A tyrosine in a loop is the only aromatic residue in an otherwise mostly helical site on the TrpR like protein YerC/YecD from Candidatus Amesbacteria, the target of this 70-residue minibinder. All structures and binding effects described here were computed with a model, and none was measured.

Target sequence (possibly a single domain): MSPLSKWPLTTDEQIRIRNLFLNELVKISDKDEMESLMKSLLSESEYFMVAKRLVAFVLIDKDYSDVQIAKMLHLTRATVNKFRTIYKYSRERRDPVVKVVERMKISEAMKNLLKEVLLKYAIPAALGRIPKKGIF

Starting binder: SDSNERFINMYLELVDAAERAESPEEYERAARRIAREFAKRNPENAEDYEREARAFVKEYKEAVRAYEGQ

Predicted starting complex, target first:
């Protein structure tokens, strides 16, 4: 258990902070506004990792192995296994992320993104070459 | 939408073939075979499948040249 004794928030205070955040997010319907907010709240690497996680879920749903996904997306196998555990649990519970993944699997945006990621990272990696700077 | 999923599936097969290929010529043959298989199942997109497979072959050949130039 992390050391919460130094500056503890009560459970109620934690819930209030979480709800404040969620209540503001659901008011945003514009993609550019949402992107601007995410970039203010997350580092570039955090934002990229969130996006990368969704792509990993698509590959997991298509039954690619942890080794294959790690190689394709430049992740550790441990990270991919963590994502697999999360996604498999989400599928058992029918969490909303499953619907997102089902939409992504057939979307033109995902097709274009995956093509770019695979050409830039996966094809050079098949030859053992260090890929160029990331798209994001 | 079903079309987009078929393209995604083809891209993934093209990567898998790149991991197995031992030469650009072997990869090009494998990529053309993969594109033709997708074109057989969905002939209305045949030109697009073949064009996309050629893009993957081009990237593979460029990567080989960069690797050999080191």
């Amino acid at each position: 258990m992390s050391p919460l004794s130094k500056w503890p928030l009560t459970t109620d205070e934690q819930i209030r902070i979480r709800n404040l955040f969620l209540n503001e997010l659901v008011k945003i319907s514009d993609k550019d506004e949402m992107e601007s907010l995410m970039k203010s709240l997350l580092s570039e690497s955090e934002y990229f990792m969130v996006a990368k996680r969704l792509v990993a879920f698509v590959l997991i749903d298509k039954d690619y192995s942890d080794v294959q996904i790690a190689k394709m997306l430049h992740l550790t196998r441990a990270t991919v296994n963590k994502f697999r555990t999360i996604y498999k649990y989400s599928r058992e519970r029918r969490d909303p992320v499953v619907k997102v993944v089902e939409r992504m699997k057939i979307s033109e945006a995902m097709k274009n993104l995956l093509k770019e990621v695979l050409l830039k990272y996966a094809i050079p990696a098949a030859l053992g070459r260090i890929p160029k700077k990331g798209i994001f | 939408s079903d079309s987009n999923e078929r393209f995604i599936n083809m891209y993934l097969e093209l990567v898998d073939a790149a991991e197995r290929a031992e030469s650009p010529e072997e990869y090009e043959r494998a990529a053309r075979r993969i594109a033709r298989e997708f074109a057989k199942r969905n002939p209305e997109n045949a030109e697009d499948y073949e064009r996309e497979a050629r893009a993957f072959v081009k990237e593979y050949k460029e990567a080989v040249r960069a690797y050999e130039g080191q």

In the starting model, binder helix 1 ran from target I106 past Y64 to A126, while helix 3 lay against target K115, L118, L119, I123 and L127. Each design was built on and compared with the best so far, called the parent. All changes were in the binder.

## Design 1: Y11M

Swapped into the parent, Y11M left predicted binding about the same. In helix 1, methionine lay against target K111 and K115 as tyrosine had, suggesting that a flexible nonpolar chain could cover the lysines' hydrocarbon stems as well as a ring. The change was not kept.

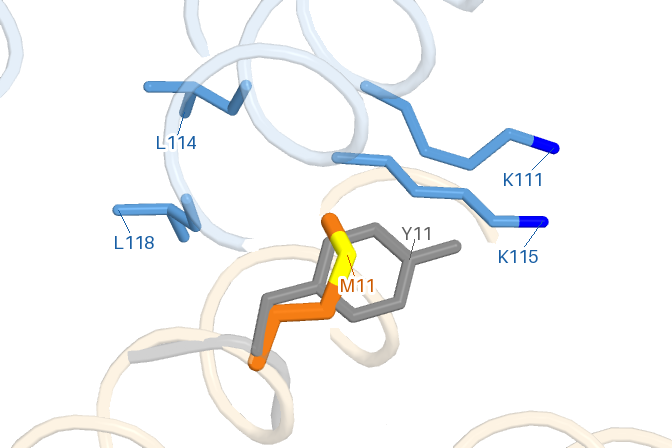
Y11M beside target K111, L114, K115 and L118, with the old side chain gray, the new one orange and target residues blue. These views use one predicted model apiece and draw its polar contacts as dashes; the text counts only contacts that most of the models share.

## Design 2: E13K

E13K was evaluated, and the predicted effect was neutral. Both residues only grazed target Y64, so this helix 1 position probably lay too far out for its charge to matter. The parent was retained.

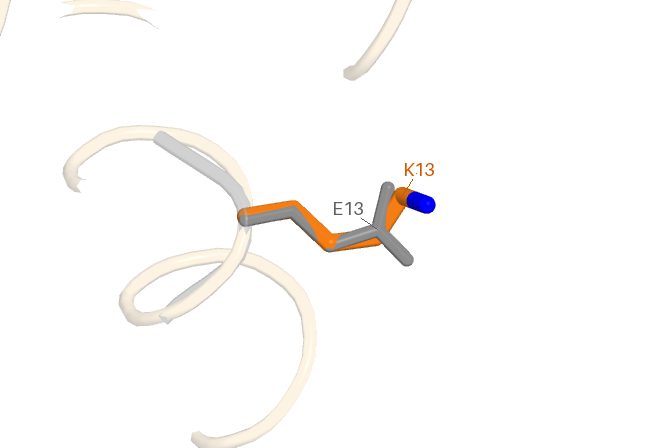
E13K, with no target residue near enough to be drawn.

## Design 3: D16A/F56M/Y60H

Carrying D16A/F56M/Y60H, the binder was predicted to bind less well than the parent. In helix 3, F56 had covered target L118, L119 and I123, whereas methionine traded I123 for K115. Y60 had rested on target I123 and L127, but histidine only brushed I123 and A126. Position 16 made little contact either way. The pose shifted, and thinner coverage of this nonpolar patch was a plausible cause of the loss. The changes were dropped.

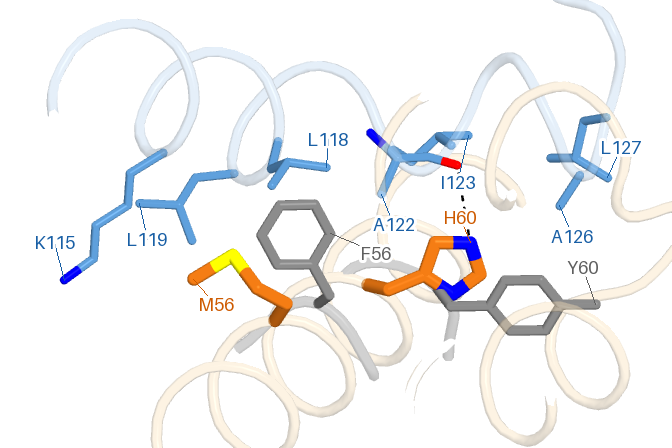
F56M and Y60H near target L118, L119, I123 and L127.

## Design 4: F7M/L12Y/E59K

The net result of F7M/L12Y/E59K was improved predicted binding. In helix 1, L12 had contacted target L59, Y64, M72 and L114. Tyrosine lay among target V58, K62, Y64, K105, M110 and L114, hydrogen bonding to the K105 backbone and, through its own backbone, to Y64. In helix 3, K59 left the glutamate's place on target L119 and I123 to lie against K115 and form a salt bridge with E116. M7 largely gave up the phenylalanine's contact with target K111.

The pose shifted, bringing binder Y11 and V15 onto target L114 and drawing binder N4 away from target I106. No single change could be credited, and all three entered the new parent.

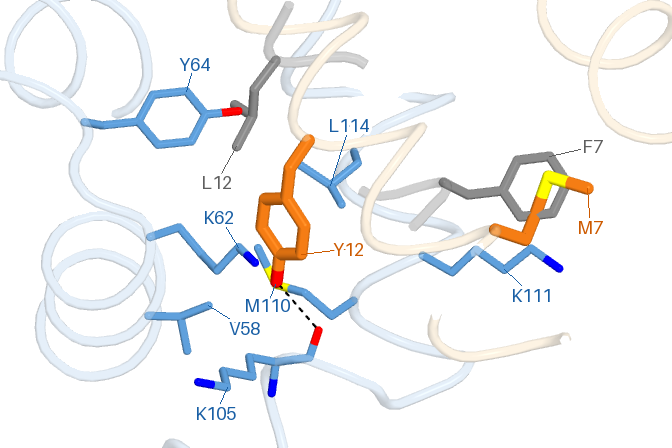
L12Y and F7M among target V58, K62, Y64, K105, M110, K111 and L114.

## Design 5: I8Q/Y11W/K59H

Introduced into the parent, I8Q/Y11W/K59H severely impaired predicted binding, and no reliable complex emerged. The design made I8 polar where it met target I106 and K111, enlarged the ring beside target L114, and replaced the lysine paired with target E116. Any of these could have contributed, and none was kept.

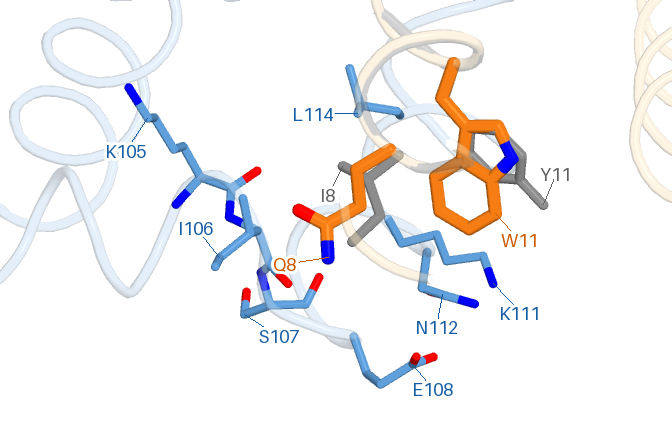
I8Q and Y11W, laid onto the parent's pose, near target I106, K111 and L114.

## Design 6: N9W/E22W/E68L

Evaluation of N9W/E22W/E68L predicted a large loss. W9 lacked the asparagine's hydrogen bond to target K62, and the binder took a different pose. Loop residue 22, formerly just touching target L127, now met K99 and R103. Helix 3 residue 68 exchanged a backbone hydrogen bond with target G128 for contact with E102. The added nonpolar side chains may have favored this other arrangement. The parent stood.

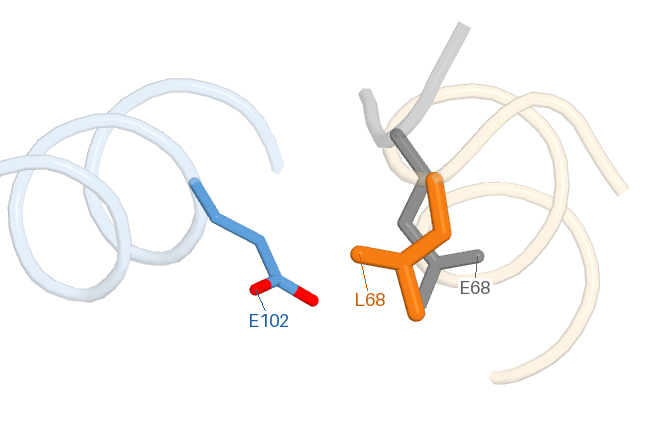
E68L beside target E102, with the old binder laid onto the new pose.

## Design 7: F56L

With F56L, the binder was weaker than the parent in predicted binding. Phenylalanine had spanned target K115 and L119, but leucine reached only K115, and the salt bridge from binder E52 to that lysine disappeared. The smaller side chain apparently underfilled this surface, so F56 was retained.

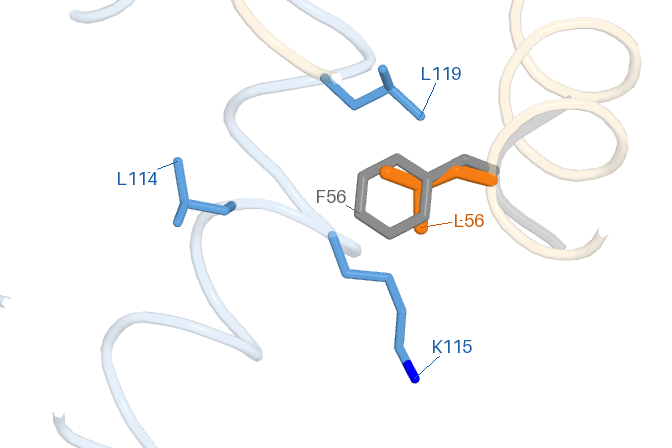
F56L against target L114, K115 and L119.

## Design 8: N9S/Y11W/Y67H

Overall, N9S/Y11W/Y67H gave much poorer predicted binding. The shorter S9 lost the hydrogen bond to target K62, and W11 contacted target L118 in place of L114. In helix 3, Y67 had bonded to the target K120 backbone and lain against G128 and R129, whereas histidine only skimmed R129. The pose shifted and binder Y12 lost its bond to target Y64. The cost could not be divided among the changes, which were discarded.

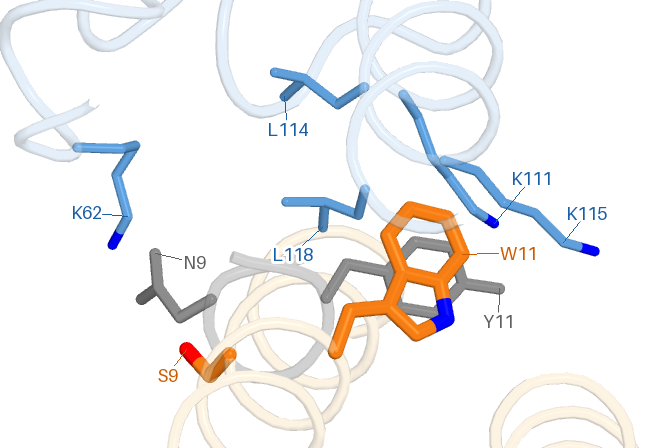
Y11W and N9S near target K62, K111, L114, K115 and L118.

## Design 9: Y11F/E22R/E68R

Placed in the parent, Y11F/E22R/E68R did not appreciably alter predicted binding. F11 kept the contacts with target K111, L114 and K115, suggesting that the hydroxyl was dispensable. Residue 22 remained marginal, and R68 bonded to the backbone of target L127 instead of G128. The parent was retained.

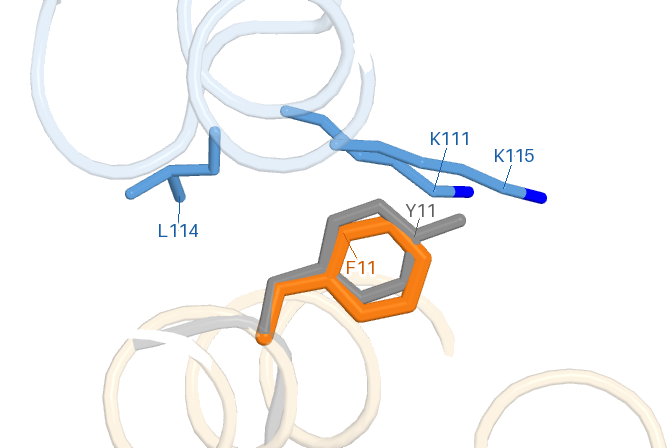
Y11F beside target K111, L114 and K115.

## Design 10: M7Y/I8D/D16Y

For M7Y/I8D/D16Y, the computed verdict was a large loss, without a dependable pose. D8 put a carboxylate where isoleucine had packed against target I106 and K111, and Y16 replaced an aspartate that touched target Y64 and hydrogen bonded to Q68. M7 had made little contact. Burying a charge at position 8 was one possible cause, and the design was dropped.

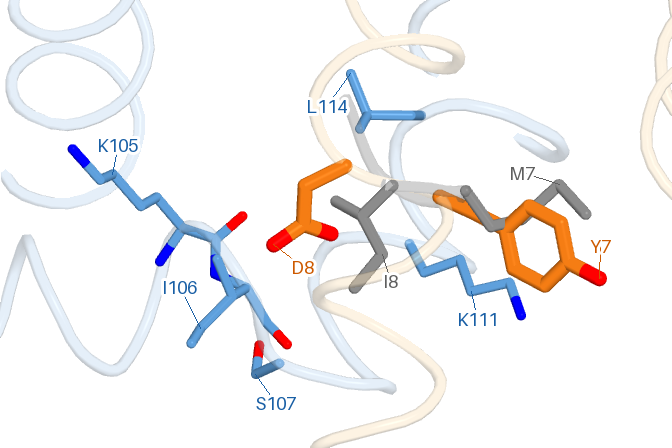
I8D and M7Y, overlaid on the parent's pose, near target I106, K111 and L114.

## Design 11: L14M/F56Y/K59R

Bearing L14M/F56Y/K59R, the binder fell far below the parent in predicted binding. Helix 1 residue 14 lost a marginal contact with target L119, while Y56 retained target K115 and L119. R59 bonded to the target K115 backbone, but lacked the E116 salt bridge and brought its positive charge close to K115. Repulsion may have contributed, although these modest differences did not clearly explain so large a loss. Nothing was carried forward.

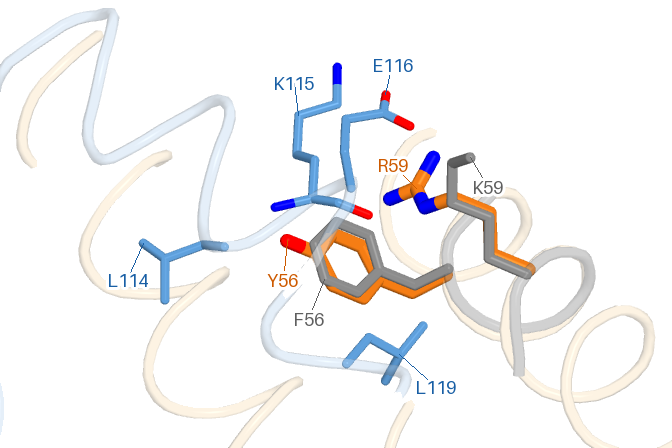
F56Y and K59R near target K115, E116 and L119.

## Design 12: Y12K

The outcome of Y12K was improved predicted binding. Tyrosine had reached into the group of target V58, K62, K105, M110 and L114. Lysine gave up those contacts, lying along target Y64 and hydrogen bonding to the D63 backbone. The pose shifted, and binder S1 and N4 formed hydrogen bonds to the target I106 backbone. A slimmer side chain may have let the start of helix 1 seat better, outweighing the lost packing. This design became the parent.

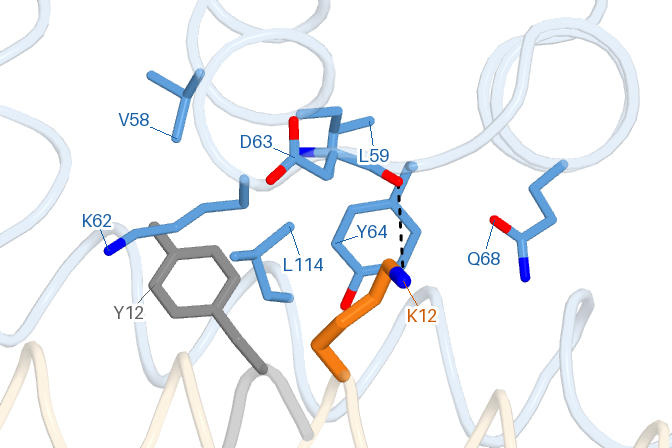
Y12K among target V58, K62, D63, Y64 and L114.

## Design 13: E52Y/F56L/Y67D

Swapped into the new parent, E52Y/F56L/Y67D sharply weakened predicted binding. In helix 3, Y52 still touched target K115 but could not form the glutamate's salt bridge. L56 kept target L119 and lost L118 and I123, echoing its reduced reach in design 7. Residue 67 had no consistent contact before or after. The losses at 52 and 56 were the likelier causes, and the changes were rejected.

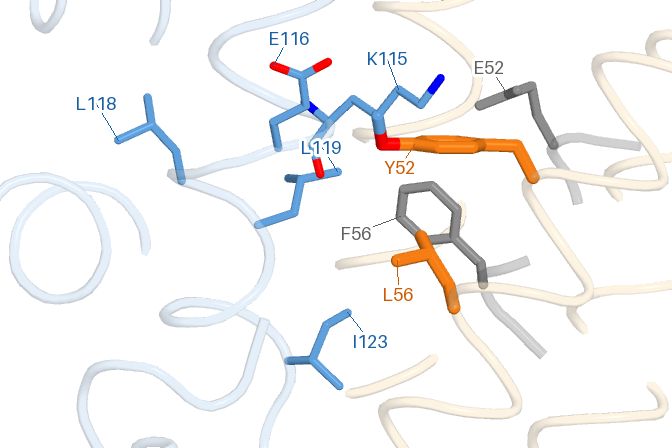
F56L and E52Y near target K115, L118, L119 and I123.

## Design 14: M7E/K12W/K59W

M7E/K12W/K59W was assessed as a large predicted loss, with no credible pose. It replaced the methionine on target K111, the lysine bonded to target D63, and a lysine that in this parent lay across target L119 and I123. The bulky tryptophans may have fitted poorly, but this design did not separate the effects. The parent stood.

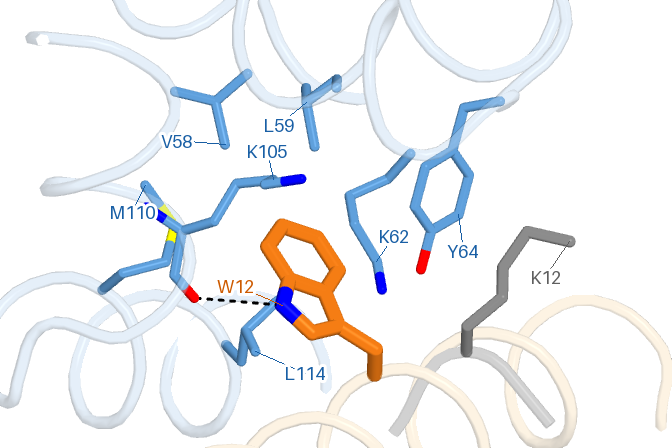
K12W near target K62, Y64, K105 and L114.

## Design 15: I8Y

Carrying I8Y, the binder was predicted to bind far more weakly than the parent. Isoleucine had nestled among target K62, K105, M110, K111 and L114. Tyrosine kept most of these contacts and added hydrogen bonds to the target backbone at M104, K105, S107 and K111. However, binder N4 lost contact with target S107 and E108, and binder E5 no longer packed against target K105. The larger, more polar ring probably displaced its neighbors at a cost that the new bonds did not repay. I8 was retained.

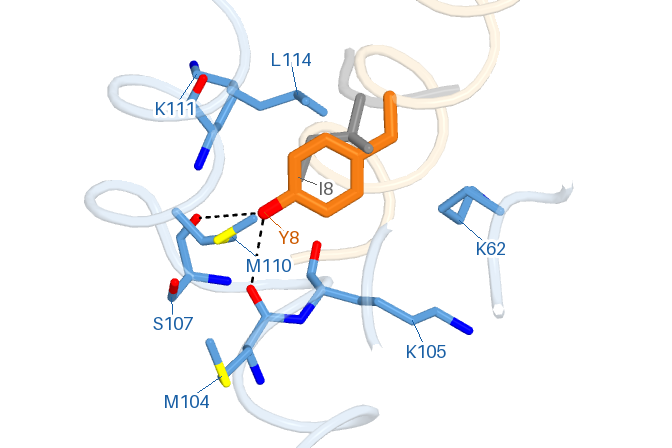
I8Y among target M104, K105, S107, M110, K111 and L114.

## Design 16: K59W

The result for K59W was much poorer predicted binding. Tryptophan kept the lysine's contacts with target L119 and I123 and added A122, but the pose shifted. Binder V15 lost target A122, binder Y60 lost target I123, and binder E52 no longer packed on target K115. Although chemically suited to a nonpolar patch, the indole apparently crowded out existing contacts. It was not kept.

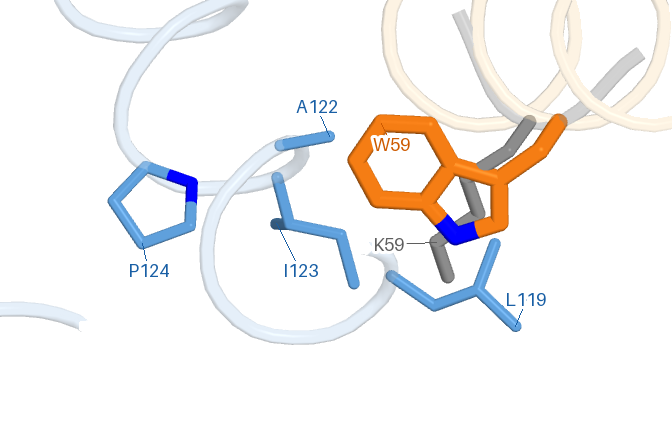
K59W against target L119, A122, I123 and P124.

## Design 17: V15M/E52W/F56W

Built into the parent, V15M/E52W/F56W greatly impaired predicted binding and left the pose uncertain. It enlarged helix 1 residue 15 over target L118 and A122 and residue 56 over target L118, L119 and I123, and removed the salt-bridge partner of target K115. Overfilling around L118 was plausible but unconfirmed. The design was discarded.

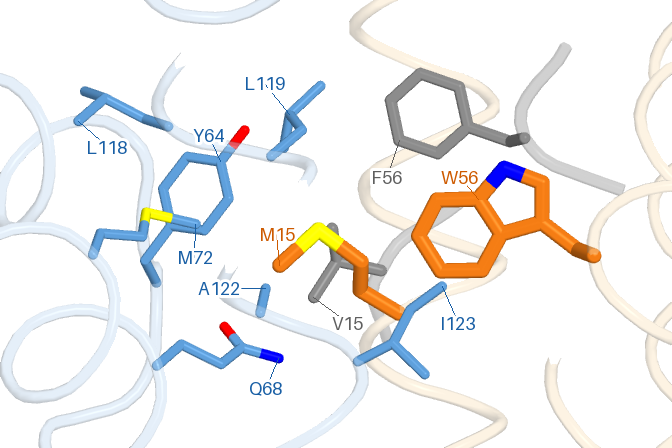
V15M and F56W near target L118, L119, A122 and I123.

## Design 18: Y11R

Evaluated alone, Y11R produced a large predicted loss and no reliable complex. Tyrosine had lain against target K111, K115 and L118. Arginine would put a positive charge between those lysines, a likely reason it failed where neutral methionine and phenylalanine had been tolerated in earlier parents. Y11 was retained.

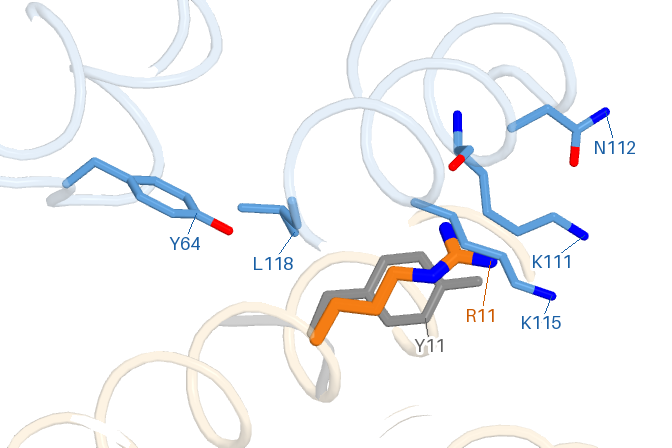
Y11R, laid onto the parent's pose, near target K111, K115 and L118.

## Design 19: Y27F/V64E/Y67F

With Y27F/V64E/Y67F, predicted binding was far below that of the parent, and no trustworthy pose was found. Binder Y27, in helix 2, had only grazed target I123, and Y67 had made no consistent contact. Binder V64, in helix 3, had rested on target L127, so a charge against that leucine was the most direct, though unproven, explanation. The parent was retained.

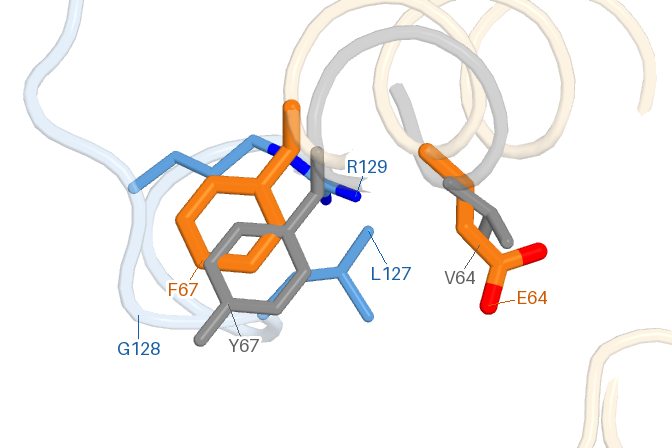
Y67F and V64E, overlaid on the parent's pose, near target L127, G128 and R129.

## Final design and site preferences

The best binder was design 12, which differed from the start by F7M/L12K/E59K. It had a confidently modelled interface and was predicted to bind far better than the starting design.

Final sequence: SDSNERMINMYKELVDAAERAESPEEYERAARRIAREFAKRNPENAEDYEREARAFVKKYKEAVRAYEGQ

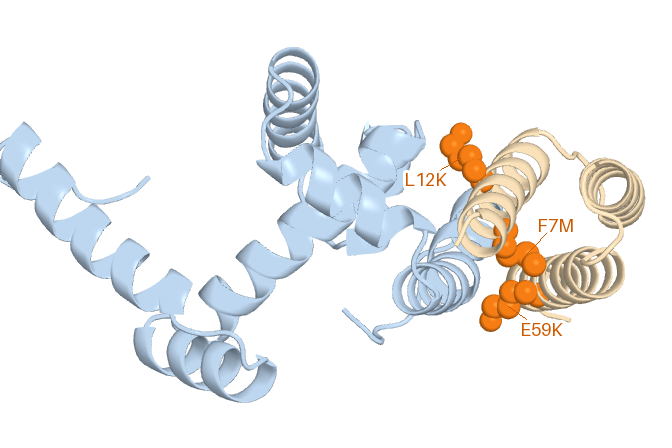
The final complex, with the target pale blue, the binder pale orange and side chains that differ from the start as orange spheres.

The predictions favored a nonpolar core of closely matched side chains: compact binder I8 against target M110 and L114, a neutral residue such as Y, F or M at 11 between target K111 and K115, and phenylalanine at 56 across target L118, L119 and I123. Binder V15, Y60 and V64 extended this surface toward target A122 and L127, although none was varied alone.

Around the core, the predictions favored lysine over tyrosine at binder position 12, beside the target D63–Y64 loop, and lysine over tryptophan at 59. The best model also held binder S1 and N4 on the target I106 backbone, binder E5 and N9 on target K62, binder D16 and E19 on target Q68, and binder E52 on target K115. Charge at the peripheral position 13 mattered little.

The predictions argued against large aromatics at 8 or 59, positive charge at 11, and shrinking the side chain at 56. Added contacts were not favored when they came at the expense of the neighboring residues' fit.